Mutating a minibinder against ribosome-binding factor A

An arginine on a helix of Deferribacter ribosome-binding factor A marks this binding site, hydrogen-bonding to both a histidine and a loop backbone of the starting 94-residue minibinder. The rest of the site spans strands, loops and the target's C-terminal helix. All structures and binding outcomes here come from computation, not measurement.

Target sequence: MEKGYRARRVSELIREELSKLIIYEVKDPLVKSVIITAVKVSNDLSLAKIYFRSYDLEMDLNDVLKGLNRSKGFLRENIKKSLRLKKIPSLEFYIDDVVDEGLKIDNIIKKLHDS

Starting binder: MDVVEIGEELLRGPPDKKKFKRFVKRLKKEALRLGVKVAKGKDTKKVLKRLKRLRKVALKVILYRPKASNGEDHRELVKIFDFIARLVKYLESQ

Backbone model:
Amino acid sequence: MEKGYRARRVSELIREELSKLIIYEVKDPLVKSVIITAVKVSNDLSLAKIYFRSYDLEMDLNDVLKGLNRSKGFLRENIKKSLRLKKIPSLEFYIDDVVDEGLKIDNIIKKLHDS
Amino acid sequence: MDVVEIGEELLRGPPDKKKFKRFVKRLKKEALRLGVKVAKGKDTKKVLKRLKRLRKVALKVILYRPKASNGEDHRELVKIFDFIARLVKYLESQ
Repeated sequence: MEKGYRARRVSELIREELSKLIIYEVKDPLVKSVIITAVKVSNDLSLAKIYFRSYDLEMDLNDVLKGLNRSKGFLRENIKKSLRLKKIPSLEFYIDDVVDEGLKIDNIIKKLHDS
Repeated sequence: MDVVEIGEELLRGPPDKKKFKRFVKRLKKEALRLGVKVAKGKDTKKVLKRLKRLRKVALKVILYRPKASNGEDHRELVKIFDFIARLVKYLESQ
């Protein structure tokens, strides 16, 4: 059974299309800094959970989230058009604090200086 | 081949998932090496210049080549970019 294959494929297409829309079509400066980190589409294709952050370390991600929510209808309509989907998932945006413990600068500095 | 050259080839060519994975692997290795130098305080001006170059190419690949990666490799690249960006911020605050 290929449960989840269709959802994974739609997830990848949405991630690709959202990335393009943010660069080329979105005007809101709060949204222009967005990096889409992951997209998870439900198996029935009714919901897309969109995880994001900003490439600007100084950006307030709650303000970015508000900007994304204001842009939701525009983004959804353009995804519908571009991907020619008969059923368009609802979009939900979530802040993704992408942290890798092995890559934290504080841990590297601490290990070298705690001797 | 230099990791910046790999990234620029990704930006010029068609989507290439294997080259993307190679880019991510090489970028992580160099970012960690530079992180050690940051922690030791060695070659700070040279290290900062290199980190800024890596940050630029990584961000371009993230933004302009979403089709070159699967979701896992994409998210890994974002993690490495974040680490590089934080190293730059740390050095510029010194």

Each mutant is built on and compared with the incumbent, the best design so far. Mutations are always in the binder, and target residues are labelled as such.

Taken on its own, K79I/D82L appears to favor predicted binding, and the mutant becomes the incumbent. Both positions lie in helix 4. K79 only grazes target V98, D100 and L103, whereas I79 packs against target V99. L82 gives up the salt bridge from D82 to target R53, resting instead against that arginine and target L103. Covering this nonpolar patch plausibly outweighs the lost charge pair.

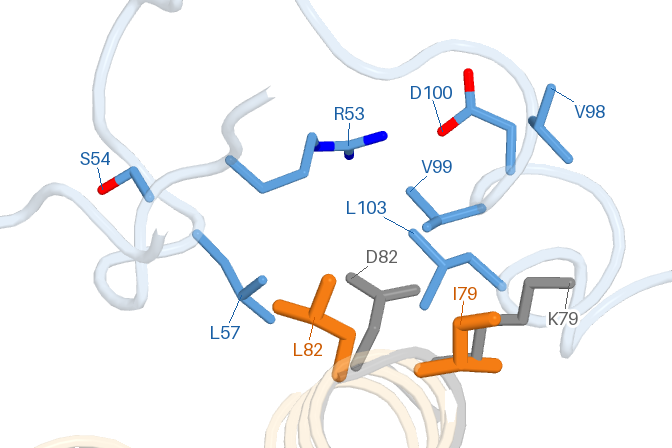
D82L and K79I beside target R53, V99 and L103, with old side chains gray, new ones orange and target residues blue. Each close-up shows one of several predicted models, with close polar atoms joined by dashes; the description keeps to bonds found in a majority of the models.

For the K52R/L77N mutant, predicted binding deteriorates sharply. Neither position, in helices 3 and 4 respectively, holds a steady target contact before or after, so direct contacts do not explain the drop. Polar N77 may unsettle the binder's own packing.

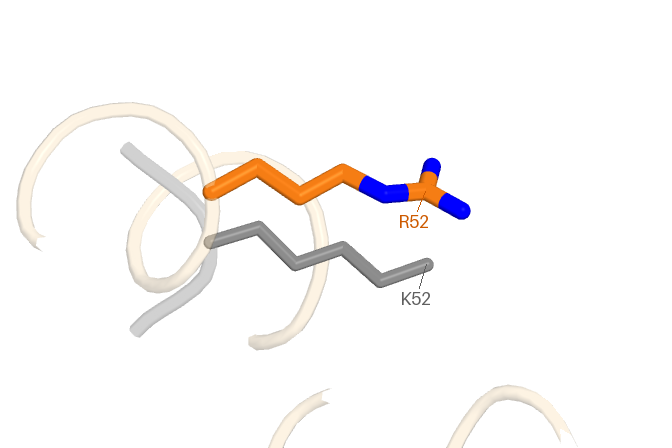
K52R, with no target residue near enough to draw.

Upon A39S/K67Y/H74I, the complex is predicted to form less readily. H74 in helix 4 hydrogen-bonds to target R15 and the backbone of target I36. Isoleucine has no polar group for either bond and hardly reaches the surface, a likely cost. In helix 2, S39 also loses alanine's contact with target I109, while loop residue Y67 lies against target E16 as lysine does.

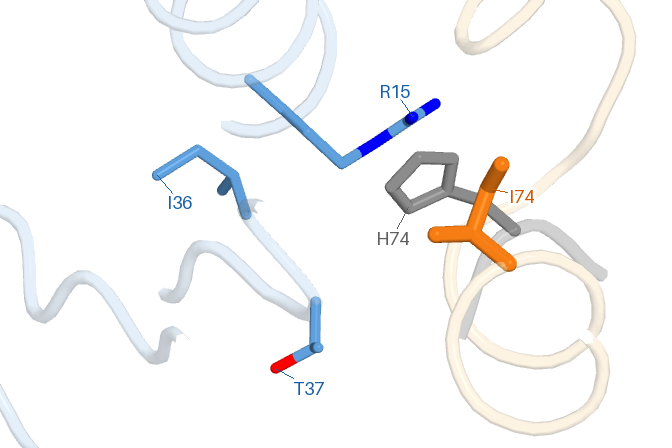
H74I with target R15, I36 and T37.

As a pair, A39F/V78Y appears to strongly disfavor modelled binding. Position 39 moves from target I109 to H113. V78 in helix 4 sits on target I35 and T37, while tyrosine keeps I35 and extends to target R53, S54 and V99, bonding to the S54 backbone. However, binder H74 loses its bond to target I36 and binder F81 leaves target I35, suggesting that the ring crowds its neighbors.

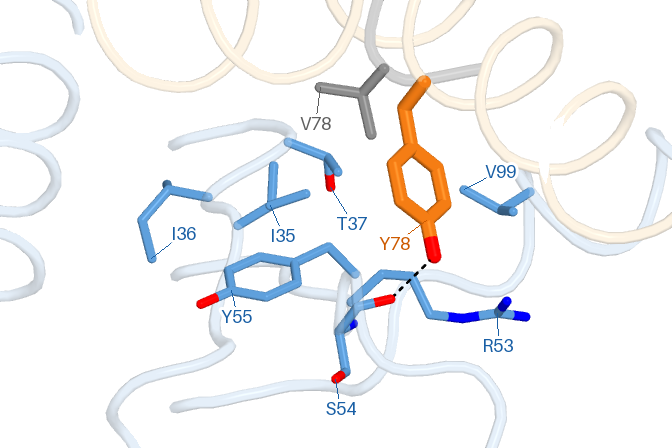
V78Y with target I35, T37, R53, S54 and V99.

For K67F/L82Y, computed binding probably deteriorates. F67 keeps the contact with target E16. Y82 stays on target R53 and reaches target L57 and the S54 backbone, but both it and binder R86 lose target L103. The new hydrogen bond may not repay that nonpolar packing.

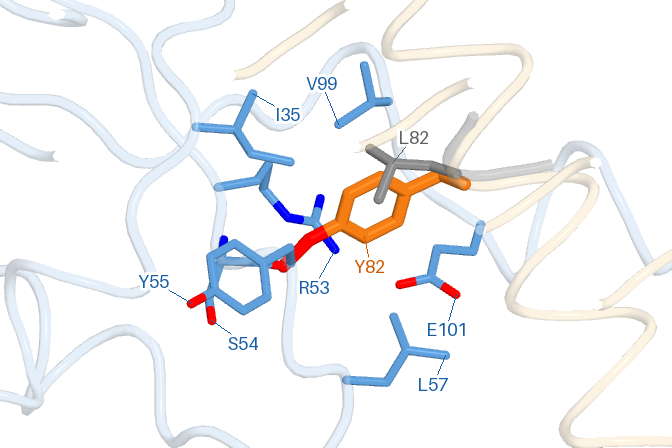
L82Y with target R53, S54 and L57.

Upon K67N/G71E/L82V, the modelled complex forms less readily. N67 still meets target E16. Early in helix 4, where glycine only brushes target R15, E71 gains contact with target A38, a bond to the V39 backbone and a salt bridge to target K40. The shorter V82 trades target R53 and L103 for V99, which may offset those gains.

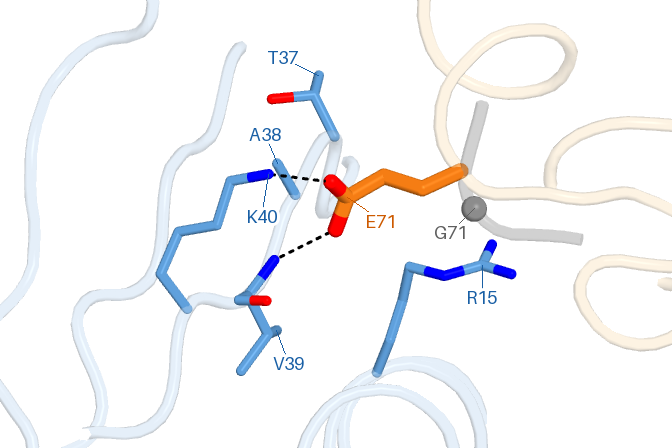
G71E with target R15, A38, V39 and K40.

Taken together, A39L/L59Y/R86Q appears to disfavor predicted binding. L39 exchanges target I109 for I108, K111 and L112, and Y59 in helix 3 stays on target Y55. Q86 in helix 4 removes a positive charge near target R53 and moves from target L103 to L57 and I109. The binder shifts and loses contacts with target I23 and I35, so no single mutation can be blamed.

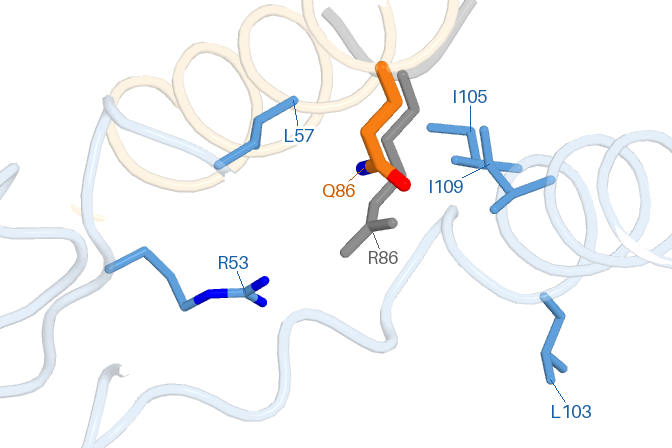
R86Q with target R53, L57, L103 and I109.

For V36K/V78M/F81Y, binding is expected to deteriorate greatly. K36 in helix 2 nearly loses valine's contact with target L112. M78 adds target R53 and V99, while Y81 in helix 4 bonds to the backbone of target Y55 but leaves target I35. Binder H74 also loses its bond to target R15. As with Y78, extra bulk over the target's strand may disturb the fit.

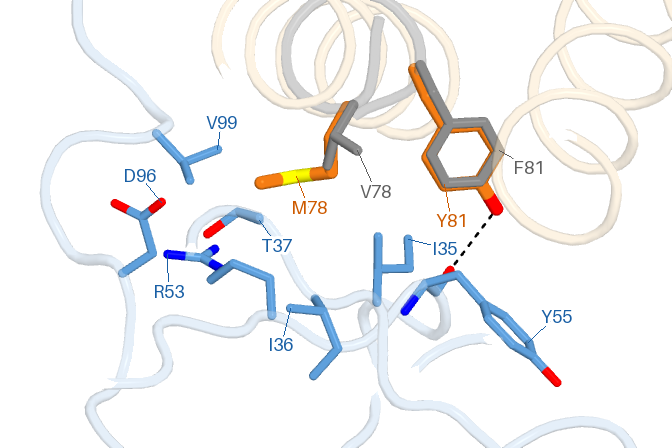
V78M and F81Y with target I35, T37, R53 and Y55.

Upon G35S/P66A/L87Y, the complex is computed to form less readily. Position 35 skims target L112 either way. In the loop, A66 keeps its backbone bond to target R15 but loses proline's packing against target E16 and S19, and perhaps its rigidity. In helix 4, Y87 leaves target I105 for I109 and a hydrogen bond to H113. Either loss could contribute.

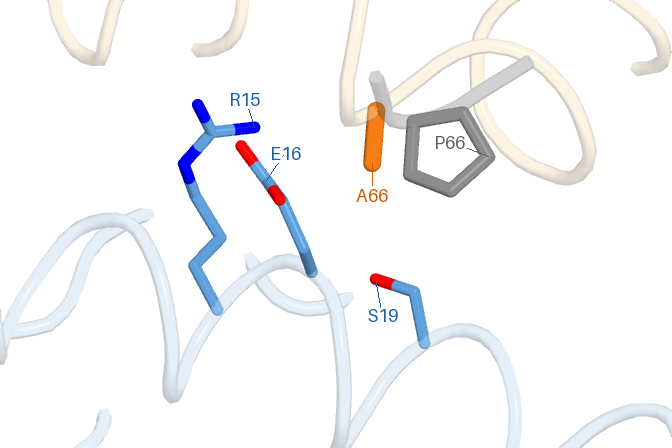
P66A with target R15, E16 and S19.

On its own, I62V/F81R appears to disfavor modelled binding. V62 in helix 3 still touches target I35. R81 replaces phenylalanine's packing against target I35 and Y55 with a hydrogen bond to the Y55 backbone. A charged side chain probably suits this hydrophobic surface poorly.

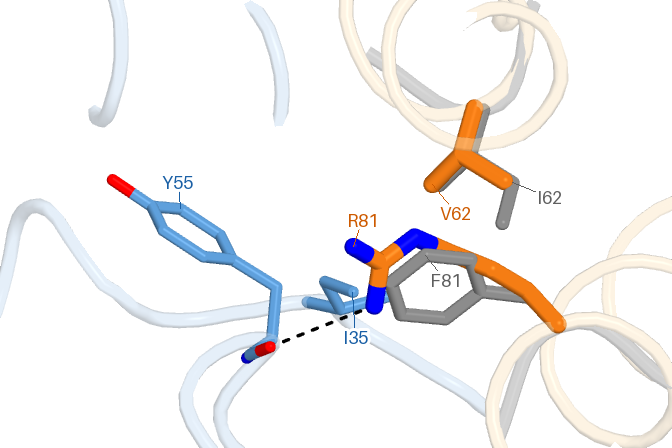
F81R and I62V with target I35 and Y55.

For H74R/Y90K, predicted binding deteriorates. R74 keeps the bond to the backbone of target I36, but loses the one to target R15 and puts a like charge beside it. Position 90 in helix 4 has no steady contact either way, making repulsion the likelier cause.

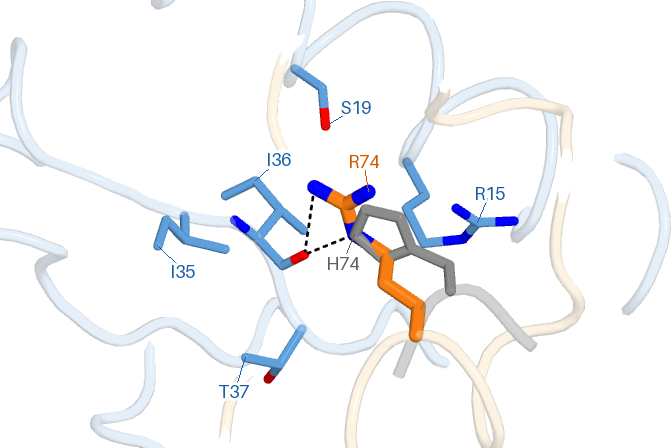
H74R with target R15, I36 and T37.

Upon V61L/F83A/R86K, the complex is predicted to form more readily, and this mutant becomes the incumbent. Position 61 in helix 3 stays off the target. In helix 4, F83 contacts target I108, whereas A83 meets target I105. K86 only grazes target L57 and D106, without arginine's packing against target L103 or its closeness to target R53. Less bulk, less repulsion or altered internal packing could each help.

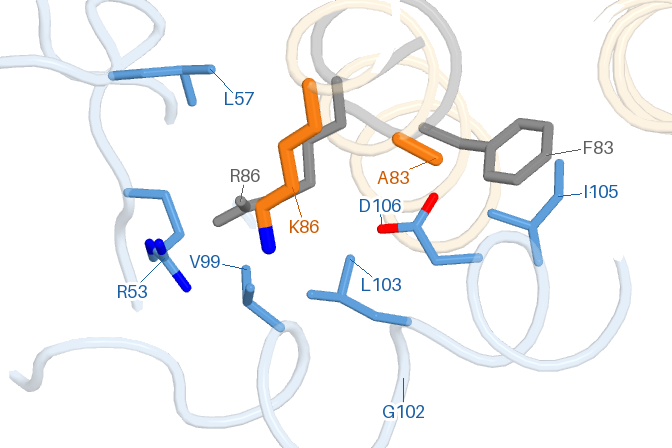
R86K and F83A with target R53, L57, I105 and D106.

As a set, A39Q/K67R/G71R appears to disfavor computed binding. Q39 reaches target I105 and I109 and bonds to target D106, where alanine makes little contact, and R67 stays on target E16. R71 loses glycine's backbone bond to target E12 and lies against target R8, a possible source of repulsion. The binder shifts, and its A83 leaves target I105.

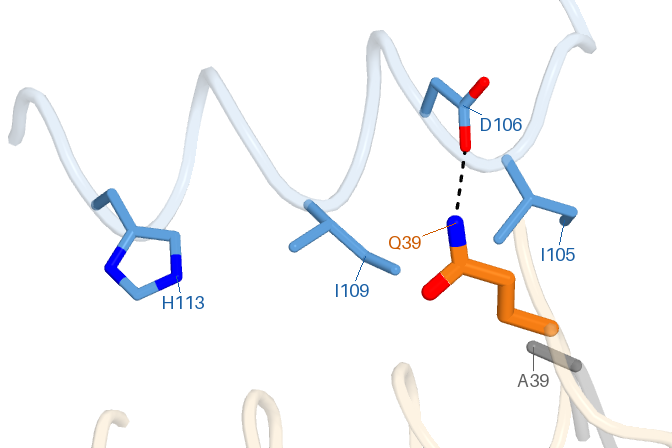
A39Q with target I105, D106, I109 and H113.

For K40E/K86R, predicted binding persists about unchanged, so the incumbent stays. Binder position 40 in helix 2 remains off the interface. R86 gains a salt bridge to target D106 and contact with target I109. Exposed charge pairs often yield little because water competes for them, which may apply here.

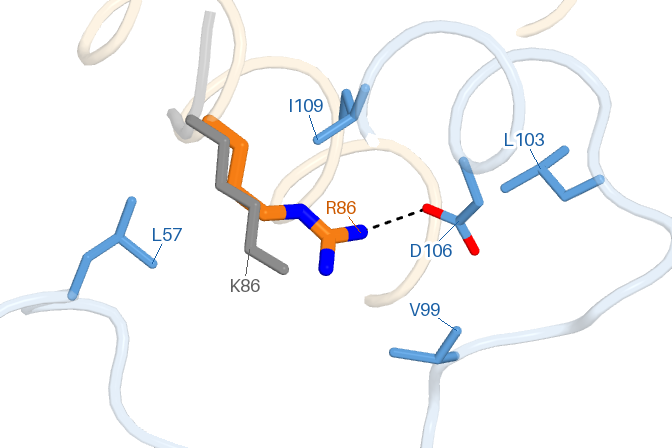
K86R with target D106 and I109.

Upon L32F/L63D, the modelled complex forms far less readily. In helix 2, position 32 moves from target I105 to I108. In helix 3, D63 gives up leucine's contact with target Y55 and sits against target I23. Placing a carboxylate on this nonpolar surface is probably costly.

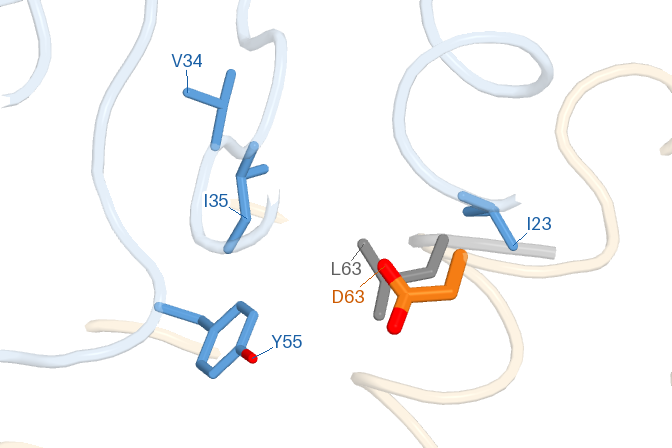
L63D with target I23, I35 and Y55.

Taken on its own, V36A/R75Y appears to favor predicted binding, giving a new incumbent. Position 36 is marginal either way, brushing target L112 before and I108 after. In helix 4, Y75 replaces arginine's salt bridge to target D96 with a hydrogen bond and lays its ring against target T37, A38 and V99. Binder I79 gains target L103, though binder V78 loses target T37. The tyrosine is the likelier contributor, but no mutant isolates it.

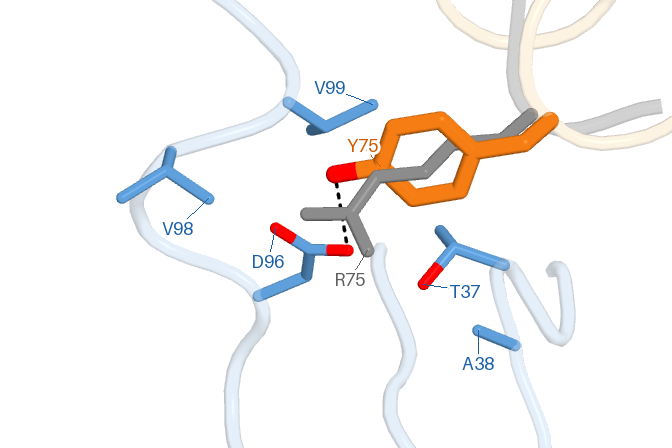
R75Y with target T37, A38, D96 and V99.

For I79V/L82K, computed binding deteriorates severely. In the incumbent, I79 covers target V99, G102 and L103, and L82 lies against target R53 and V99. The mutant cannot be placed reliably on the target, so its contacts are unknown. Reduced nonpolar cover and a lysine near target R53 are plausible causes.

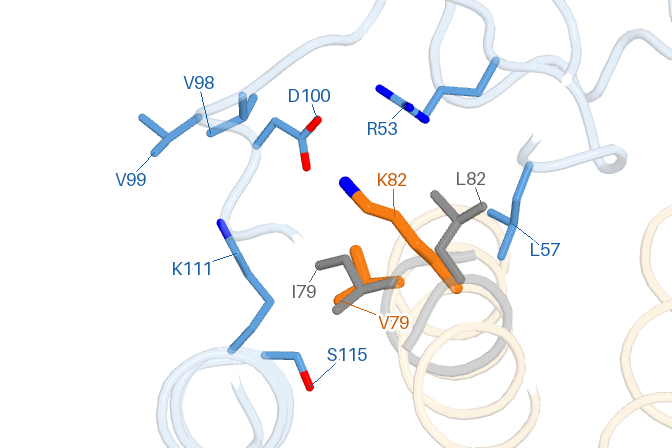
L82K and I79V with target R53, V98 and V99.

The best design carries V36A/V61L/R75Y/K79I/D82L/F83A/R86K. It has a confidently modelled interface and is predicted to bind far better than the starting binder.

Final binder: MDVVEIGEELLRGPPDKKKFKRFVKRLKKEALRLGAKVAKGKDTKKVLKRLKRLRKVALKLILYRPKASNGEDHYELVIIFLAIAKLVKYLESQ

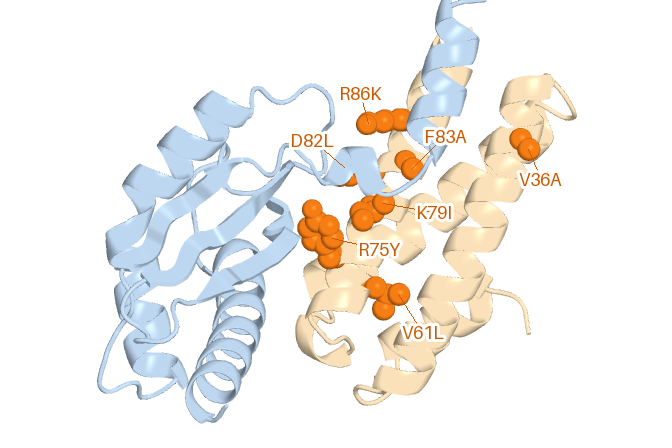
The final complex, with the target pale blue, the binder pale orange and side chains that differ from the start as orange spheres.

The predictions favor an interface carried by binder helix 4, although each preference is inferred from mutations made in groups. H74 supplies hydrogen bonds to target R15 and I36, and Y75 combines ring packing with a bond to target D96. A compact V78 and a nonpolar aromatic F81 suit target I35, while aliphatic I79 and L82 and a small A83 cover target V99, L103 and I105. Binder L32, L63 and P66 add nonpolar support. The predictions argue against bulk at binder position 78, positive charge facing target R8, R15 or R53, and charged residues at binder positions 63 and 81. They also disfavor giving up established hydrophobic packing for an extra hydrogen bond or salt bridge.